# Shaping a nanobody against a flavin reductase

The target is a flavin reductase from Rhodospirillales, and the sequence used here may be a single domain of it.

Target sequence: MKYKNVSIDQTRFRSVLGLFATGVTIVTGMTENKTPVGLTVNAFTSLSLSPPLVLFCLDKKTASIDAFDRGNGFALNMLNEDQKNLSVIFSTKVEDRFAEVDHTFWDTGVPILNGCLANLECKIESIHSGGDHLIIVGLVERLQQSKNGRPLLYFKGDYAQISTAK

The site combines helices, strands and loops, with hydrophobic and aromatic side chains among charged ones. The binder is a nanobody, whose framework carries three loops called CDR1, CDR2 and CDR3.

Starting nanobody: QVQLQESGGGLVQAGGSLRLSCAASGTIYGGYIMGWYRQAPGKEREFVAAISRDGFTLYADSVKGRFTISRDNAKNTVYLQMNSLKPEDTAVYYCAVIRLFGSLFGNEYYWGQGTQVTVSS

The two are predicted to dock like this:
Amino acid sequence: MKYKNVSIDQTRFRSVLGLFATGVTIVTGMTENKTPVGLTVNAFTSLSLSPPLVLFCLDKKTASIDAFDRGNGFALNMLNEDQKNLSVIFSTKVEDRFAEVDHTFWDTGVPILNGCLANLECKIESIHSGGDHLIIVGLVERLQQSKNGRPLLYFKGDYAQISTAK
Amino acid sequence: QVQLQESGGGLVQAGGSLRLSCAASGTIYGGYIMGWYRQAPGKEREFVAAISRDGFTLYADSVKGRFTISRDNAKNTVYLQMNSLKPEDTAVYYCAVIRLFGSLFGNEYYWGQGTQVTVSS
């Protein structure tokens, strides 16, 4: 696919996109060699109610990209406000990320992180190219939510919190 | 653009100490995490330590108890205190800033030039 050469400064583009407040997720997966992987991601969205589809965007340069092939499982682990430290763990190249991360397994064999605001377990339904990223579409097969969780938010290049005032 | 300048490397006897520092110039959009990585000859660059803006620290198992990471947020500077150094710690040490979602939807690494640490027996 060819794209016109456009003159948008990347630093400004990142700044403008950062005004759209998001949650923070860890996307978890499993390689064919049974090595768990995890990525800090904020490019998640709902897609469809019937069938129940979601998507996230994955940088084509991602080292763990081979864990995310059609038919593979993955999970979206929506972080609780107290889970900034998971974002640090999965944003560094620590050699055994899951040794210090409390998790379980559901039906697909990928890690499901404990203590999250919510978890969605998916099978990859389709994959699409979008410039320097892939669009990974997942069919949601299992989910759970916390009873009283509050989200970890990202806004203007930093973490944010929901107000406690009502 | 972010520029990172490491200092404090050098030659030291086994059992000795060094303190590395790294100043980041300019304000870093999404630069919540700063850290240190190292690369020995013929090996891949490996994680050493990271520290978040809020003071959360993370260490590779090989350096826990010997190395201490800290940062001065006002100076945009990260430090690595390396004690009880071993010949195995010999490597080029790179300062890193990790921009959360800096590659749009994923994390982006900014690297310094590196500073050589050599530990003799």

Numbering runs sequentially along each chain and follows no antibody scheme. Nothing here is measured: all structures and outcomes are predicted. Each round makes one or more substitutions in the parent, the best nanobody so far, and compares the variant with it.

## CDR3 at the target's strands, and neighbouring CDR2

In round 1, with Phe101Gln, affinity is expected to stay put. In the parent, this CDR3 ring rests against target Val24, Thr40, Val41, Asn42 and Tyr154. Glutamine gives up that packing and makes a backbone hydrogen bond to Tyr154. The bond may offset the loss, or the ring may contribute less than its contacts suggest. The parent stays.

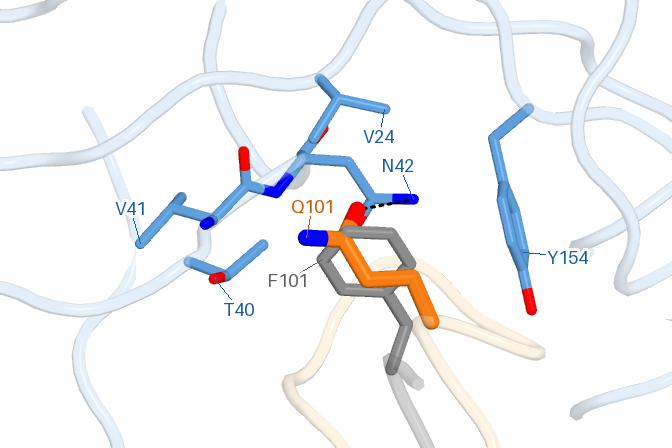
Phe101Gln beside target Val24, Thr40, Val41, Asn42 and Tyr154, with the old side chain gray, the new one orange and target residues blue. Throughout, dashed lines are the polar contacts of just the one model drawn; the text goes by what most predictions agree on, which may be fewer bonds.

Round 2, Arg53Lys/Phe101Gln, has a neutral influence on predicted binding. Lysine keeps the positive charge at position 53 in CDR2, and with it the salt bridge to target Asp158. Binder Gln101 again loses the ring's contacts, this time lying against target Arg14. Neither substitution is kept.

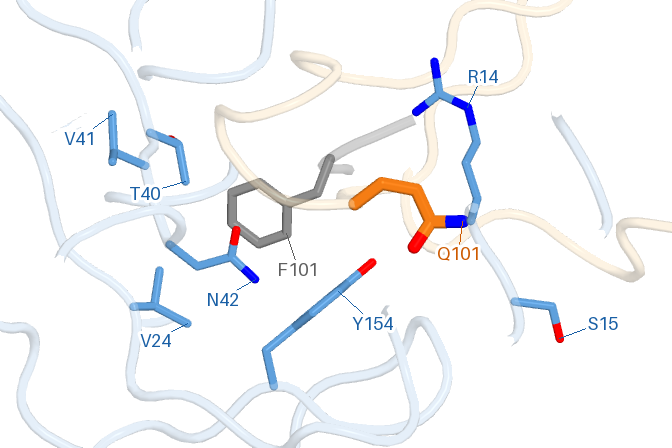
Phe101Gln with target Arg14, Val24, Asn42 and Tyr154.

For the Ser52Phe/Phe101Ser variant of round 3, predicted affinity declines sharply. In the parent, CDR2 Ser52 only grazes target Val88, while binder Phe101 sits against the strands. The variant cannot be placed reliably on the target, so there are no new contacts to interpret. Crowding by a large ring at position 52 is plausible, but its effect cannot be separated from the loss of the ring at 101. Both are discarded.

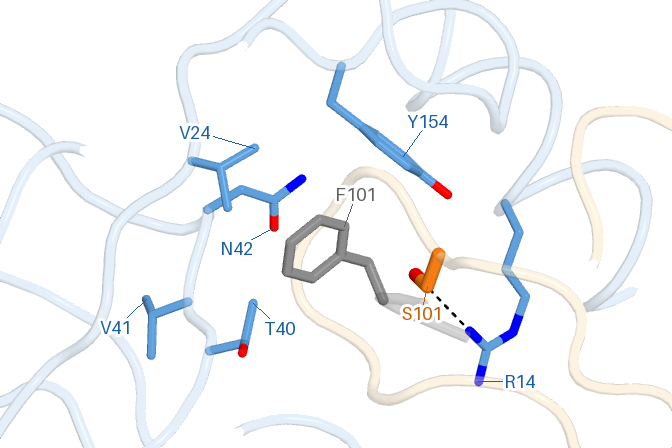
Phe101Ser with target Arg14, Val24, Thr40 and Tyr154.

In round 4, the modelled complex suggests that Arg53Leu leaves binding about the same. Uncharged leucine loses the salt bridge to target Asp158 and finds no lasting partner. Elsewhere, binder Leu104 gains a backbone hydrogen bond to target His133, and binder Glu46 approaches the similarly charged target Glu95. The bridge seems dispensable, perhaps because pairing charges costs them favorable contact with water. Arg53 remains.

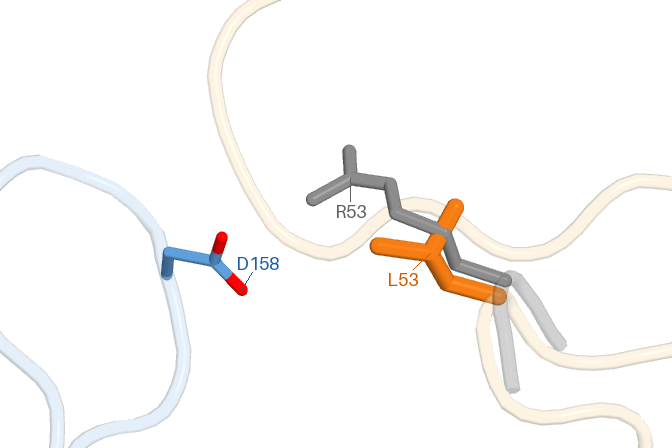
Arg53Leu beside target Asp158.

## CDR1 and the stretch around target Tyr159

Round 5 sets Gly31Ala against the parent, and its predicted binding is better. The glycine has no consistent contact with the target. Alanine touches target Tyr159, and its backbone forms hydrogen bonds with the backbone of target Gly157 and with Asp158, although binder Tyr29 leaves target Lys156. A methyl group adds a little hydrophobic surface and restricts backbone motion, which may settle CDR1 into a shape suited to this stretch. Gly31Ala becomes part of the parent.

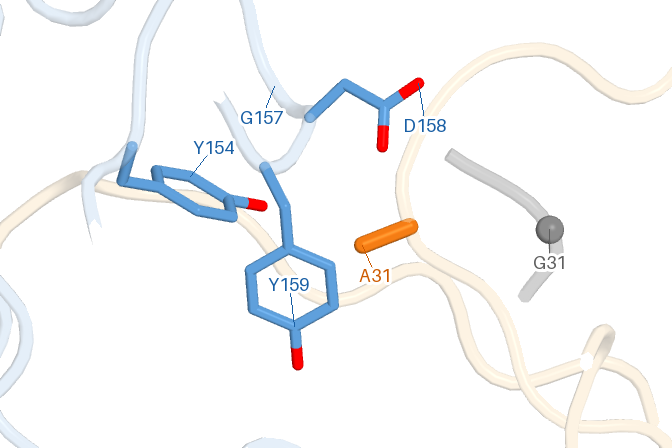
Gly31Ala, with the old binder laid onto the new pose, near target Tyr154, Gly157, Asp158 and Tyr159.

## CDR2 and CDR3 against the target's helices

With Ile33Val/Phe56Trp in round 6, affinity is expected to decrease. The smaller valine in CDR1 still touches target Val88, and the larger tryptophan in CDR2 meets target Asn85, Val88 and Ile89, just as phenylalanine does. Nearby, binder Leu58 trades target Val88 for Val94. The fit along this helix may be disturbed, but this round cannot say which substitution is responsible. Neither is kept.

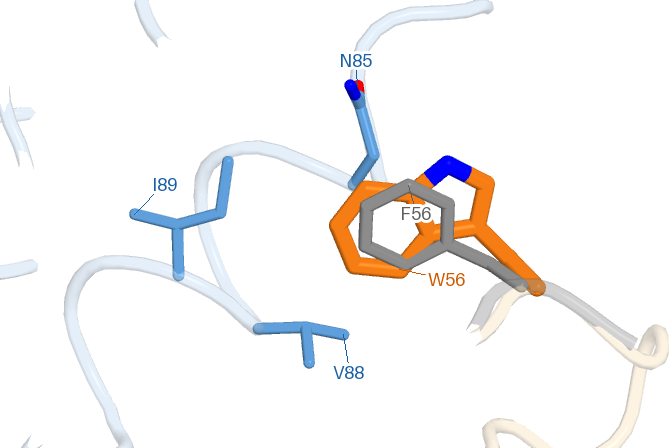
Phe56Trp against target Asn85, Val88 and Ile89.

In round 7, Gly106Ser within CDR3 is predicted to have a neutral influence. Glycine's backbone hydrogen bond to target Arg14 gives way to a hydrogen bond from serine to target Asp59. One polar contact replaces another, apparently an even exchange, and the parent keeps its glycine.

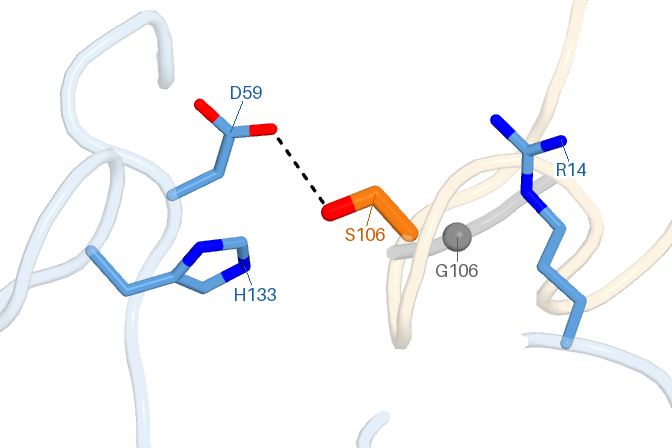
Gly106Ser with target Arg14, Asp59 and His133.

For the Ser52Arg variant of round 8, computed affinity declines. Where serine merely brushes target Val88, arginine presses against Val88 and Lys84 and hydrogen-bonds to the Lys84 backbone. It also brings its positive charge close to that lysine's. Meanwhile, binder Phe56 loses target Ile89, and binder Ala31 loses its bond to target Asp158. Repulsion and crowding probably outweigh the added contacts, and crowding would also fit the phenylalanine of round 3. Ser52 stays.

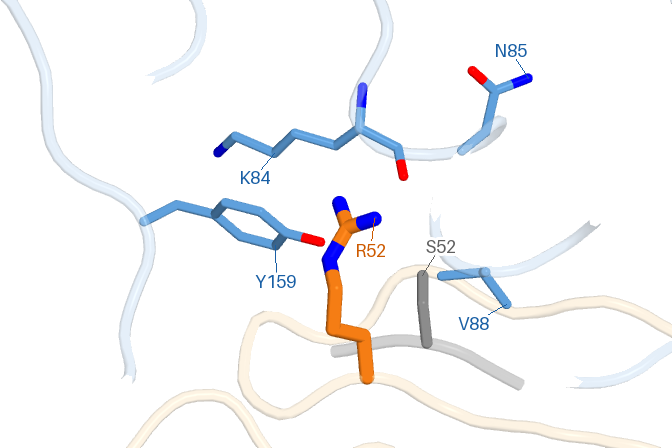
Ser52Arg among target Lys84, Asn85, Val88 and Tyr159.

In round 9, modelling suggests that Leu58Phe/Phe105Leu loosens binding. In CDR2, the new ring retains target Val88 and Ile89 but loses leucine's contact with Thr92. In CDR3, the parent's Phe105 lies against target Phe13, Arg14 and His133, whereas leucine touches Arg14 and Leu17, keeping the backbone hydrogen bond to Arg14. Both swaps preserve hydrophobicity while changing shape, and either could account for the decline. Both are dropped.

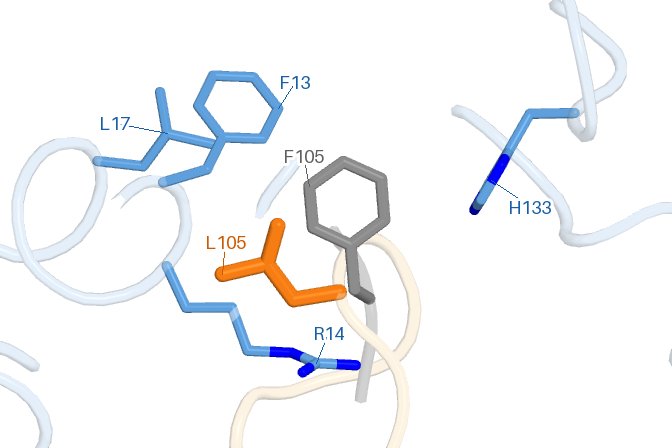
Phe105Leu with target Phe13, Arg14, Leu17 and His133.

Round 10 compares Phe105Gly with the parent, and binding is predicted to be better. The contacts with target Phe13, Arg14 and His133 disappear, and glycine instead makes a backbone-to-backbone hydrogen bond with target Asn42. Binder Ile98 now reaches target Ser91 and Thr92, and binder Ala50 reaches Thr92, though binder Ala31 and Phe101 each lose a backbone hydrogen bond. Glycine can adopt conformations that are costly for phenylalanine or leucine, so it may let CDR3 seat itself more comfortably. Phe105Gly joins Gly31Ala in the parent.

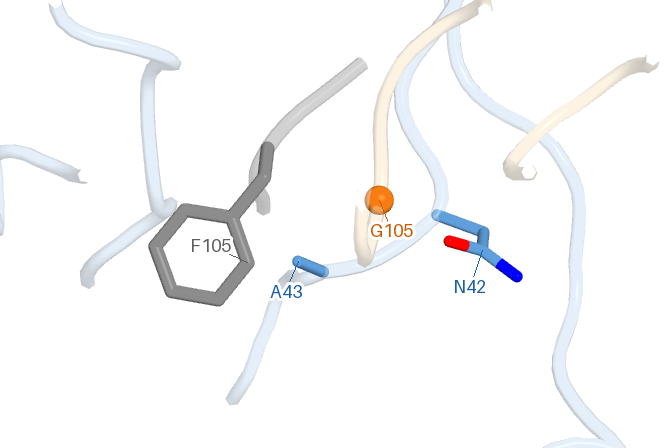
Phe105Gly, with the old binder laid onto the new pose, beside target Asn42 and Ala43.

With Phe56Trp alone in round 11, affinity is expected to decrease greatly. Tryptophan keeps phenylalanine's partners, target Asn85, Val88 and Ile89, so its own contacts do not explain the drop. The losses lie elsewhere: binder Ala50, Leu58 and Ile98 part from target Thr92, Val88 and Ser91, respectively. The larger ring may act as a wedge that holds other residues away from the helix. Phe56 is retained.

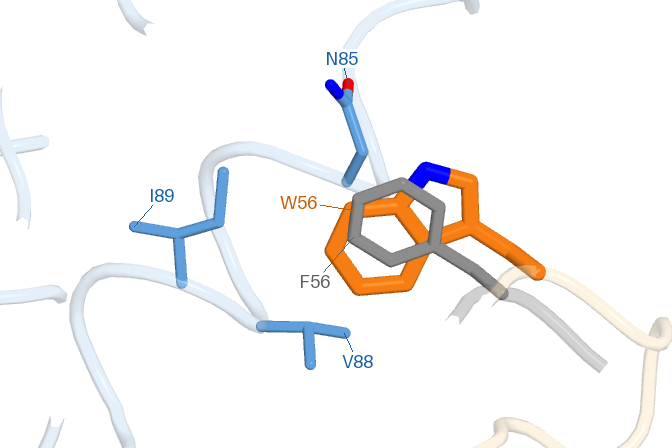
Phe56Trp alongside target Asn85, Val88 and Ile89.

## CDR3 from target Leu17 to Ser91, and the flanking loops

Round 12, Phe101Trp/Ser103Gln, has a neutral influence on computed binding. Tryptophan leaves phenylalanine's patch around target Val24 and Tyr154 to lie against Arg14. At position 103, serine's hydrogen bonds with target Asp59 and His133 are replaced by glutamine's contact with target Leu17 and a hydrogen bond to the Phe20 backbone. Some packing at target Ser91 and Thr92 is lost, while binder Asn107 gains a bond to the Ser91 backbone. Gains and losses appear to balance, and the parent stands.

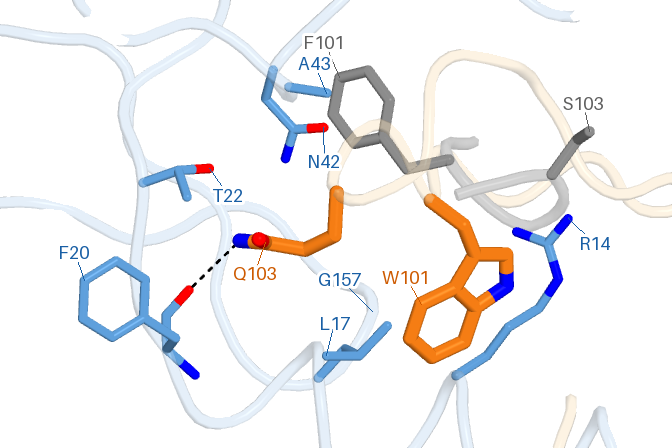
Phe101Trp/Ser103Gln with target Arg14, Leu17, Phe20 and Asn42.

For the Ser103Gly variant of round 13, predicted affinity declines. The hydrogen bonds to target Asp59 and His133 vanish, leaving only glancing contact with Arg14, Leu17 and Asn42. Binder Tyr37 and Ala50 also lose target Thr92, and binder Leu100 loses its packing against target Tyr154. Unlike glutamine, glycine supplies no replacement hydrogen bond, which may explain the difference. Ser103 stays.

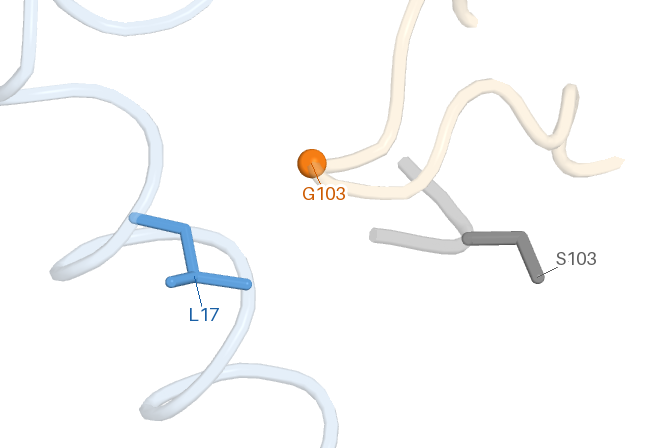
Ser103Gly, with the old binder laid onto the new pose, near target Leu17.

In round 14, the modelled complex suggests that Tyr29Arg/Asn107Pro tightens binding. In CDR1, tyrosine only skims target Gly157, and arginine has no stable partner. In CDR3, proline stays against target Ser91 but gives up asparagine's hydrogen bond to it. The loop also adjusts: binder Gly102 gains a backbone hydrogen bond to target Asn42, and binder Phe101 exchanges target Val24 for Arg14. Binder Arg99 is no longer near the positive charge of Arg14, though binder Ile98 loses Ser91. Proline's rigid ring may favor this loop shape, but neither substitution is tested alone. Both enter the parent.

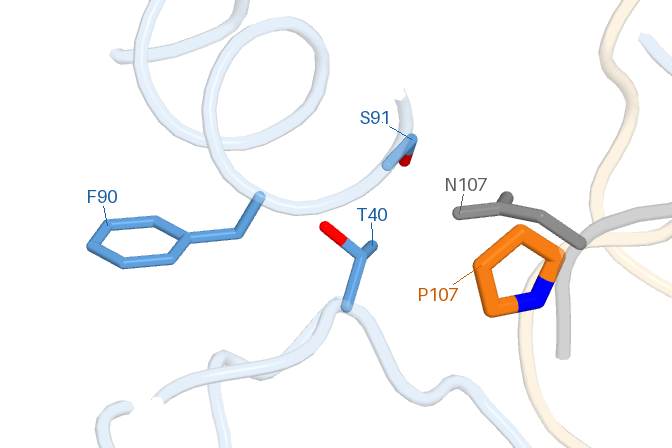
Asn107Pro beside target Thr40, Phe90 and Ser91.

Round 15 weighs Leu100Phe against the parent, and its predicted binding is worse. This CDR3 leucine nestles among target Val24, Thr40, Asn42 and Tyr154. Phenylalanine keeps Thr40 and Tyr154, including the backbone hydrogen bond to the latter, but loses Val24 and Asn42 and touches Ser91 instead. A compact, branched side chain seems to fit here better than a flat ring. Leu100 remains.

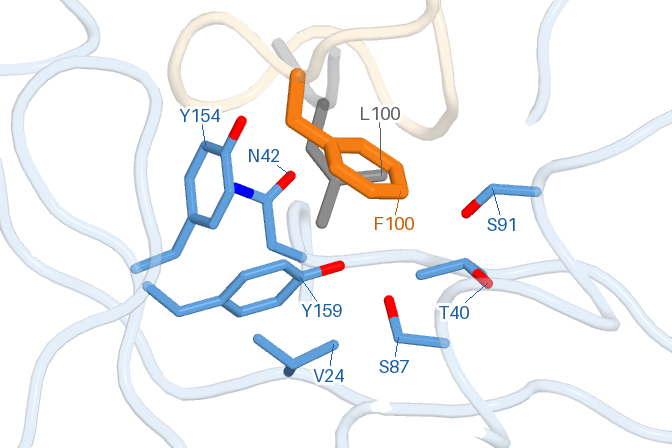
Leu100Phe among target Val24, Thr40, Asn42, Ser91 and Tyr154.

With Phe56Trp/Gly105Phe in round 16, affinity is expected to fall steeply. Tryptophan again keeps the same helix partners. The restored ring at 105 meets target Phe13, Arg14 and His133, where glycine only grazes Cys57, but binder Phe47 loses target Lys93 and binder Leu58 loses target Val88. The result agrees with rounds 10 and 11, which suggest that each substitution carries a cost. Neither is adopted.

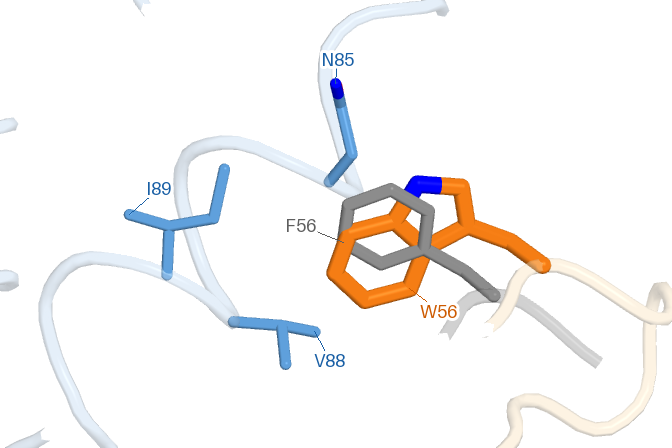
Phe56Trp next to target Asn85, Val88 and Ile89.

## The interface as a whole

The best design is the parent established in round 14, carrying Tyr29Arg/Gly31Ala/Phe105Gly/Asn107Pro. It is predicted to bind far better than the starting nanobody, and its interface is modelled with confidence.

Final nanobody: QVQLQESGGGLVQAGGSLRLSCAASGTIRGAYIMGWYRQAPGKEREFVAAISRDGFTLYADSVKGRFTISRDNAKNTVYLQMNSLKPEDTAVYYCAVIRLFGSLGGPEYYWGQGTQVTVSS

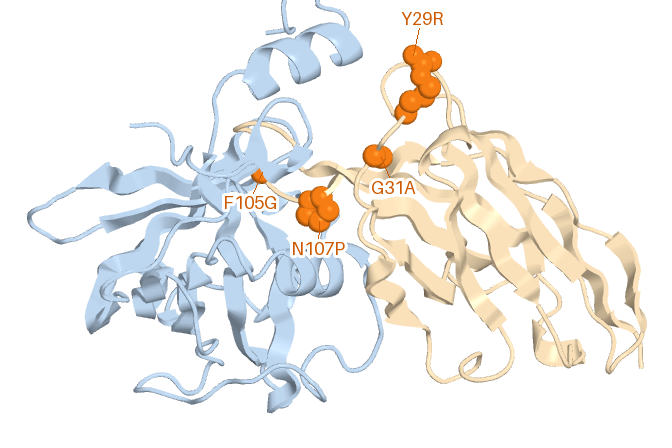
The whole final complex, with the target pale blue, the binder pale orange and side chains that differ from the start as orange spheres.

Along the target helix bearing Val88 and Ile89, the predictions favor closely fitted hydrophobic residues: binder Tyr32, Ile33, Phe56 and Leu58, with a small serine at 52. Binder Phe47, Ile98 and Tyr109 extend this surface over target Ser91 to Val94. Binder Arg53, Asp54 and Glu108 pair with target Asp158, Lys84 and Arg14, respectively, although the charge at 53 appears optional.

In CDR3, the predictions favor leucine at 100 against the strands, a hydrogen-bonding side chain at 103, glycine at 105 and a backbone able to bond with target Asn42. Position 101 appears tolerant. Proline at 107 is supported only together with arginine at 29. In CDR1, alanine is preferred to glycine at 31, though its early contacts are not evident in the final model.

The predictions argue against tryptophan at 56, bulky or positive residues at 52, phenylalanine at 100 or 105, and glycine at 103. Overall, they favor loop shape and a close fit over larger side chains.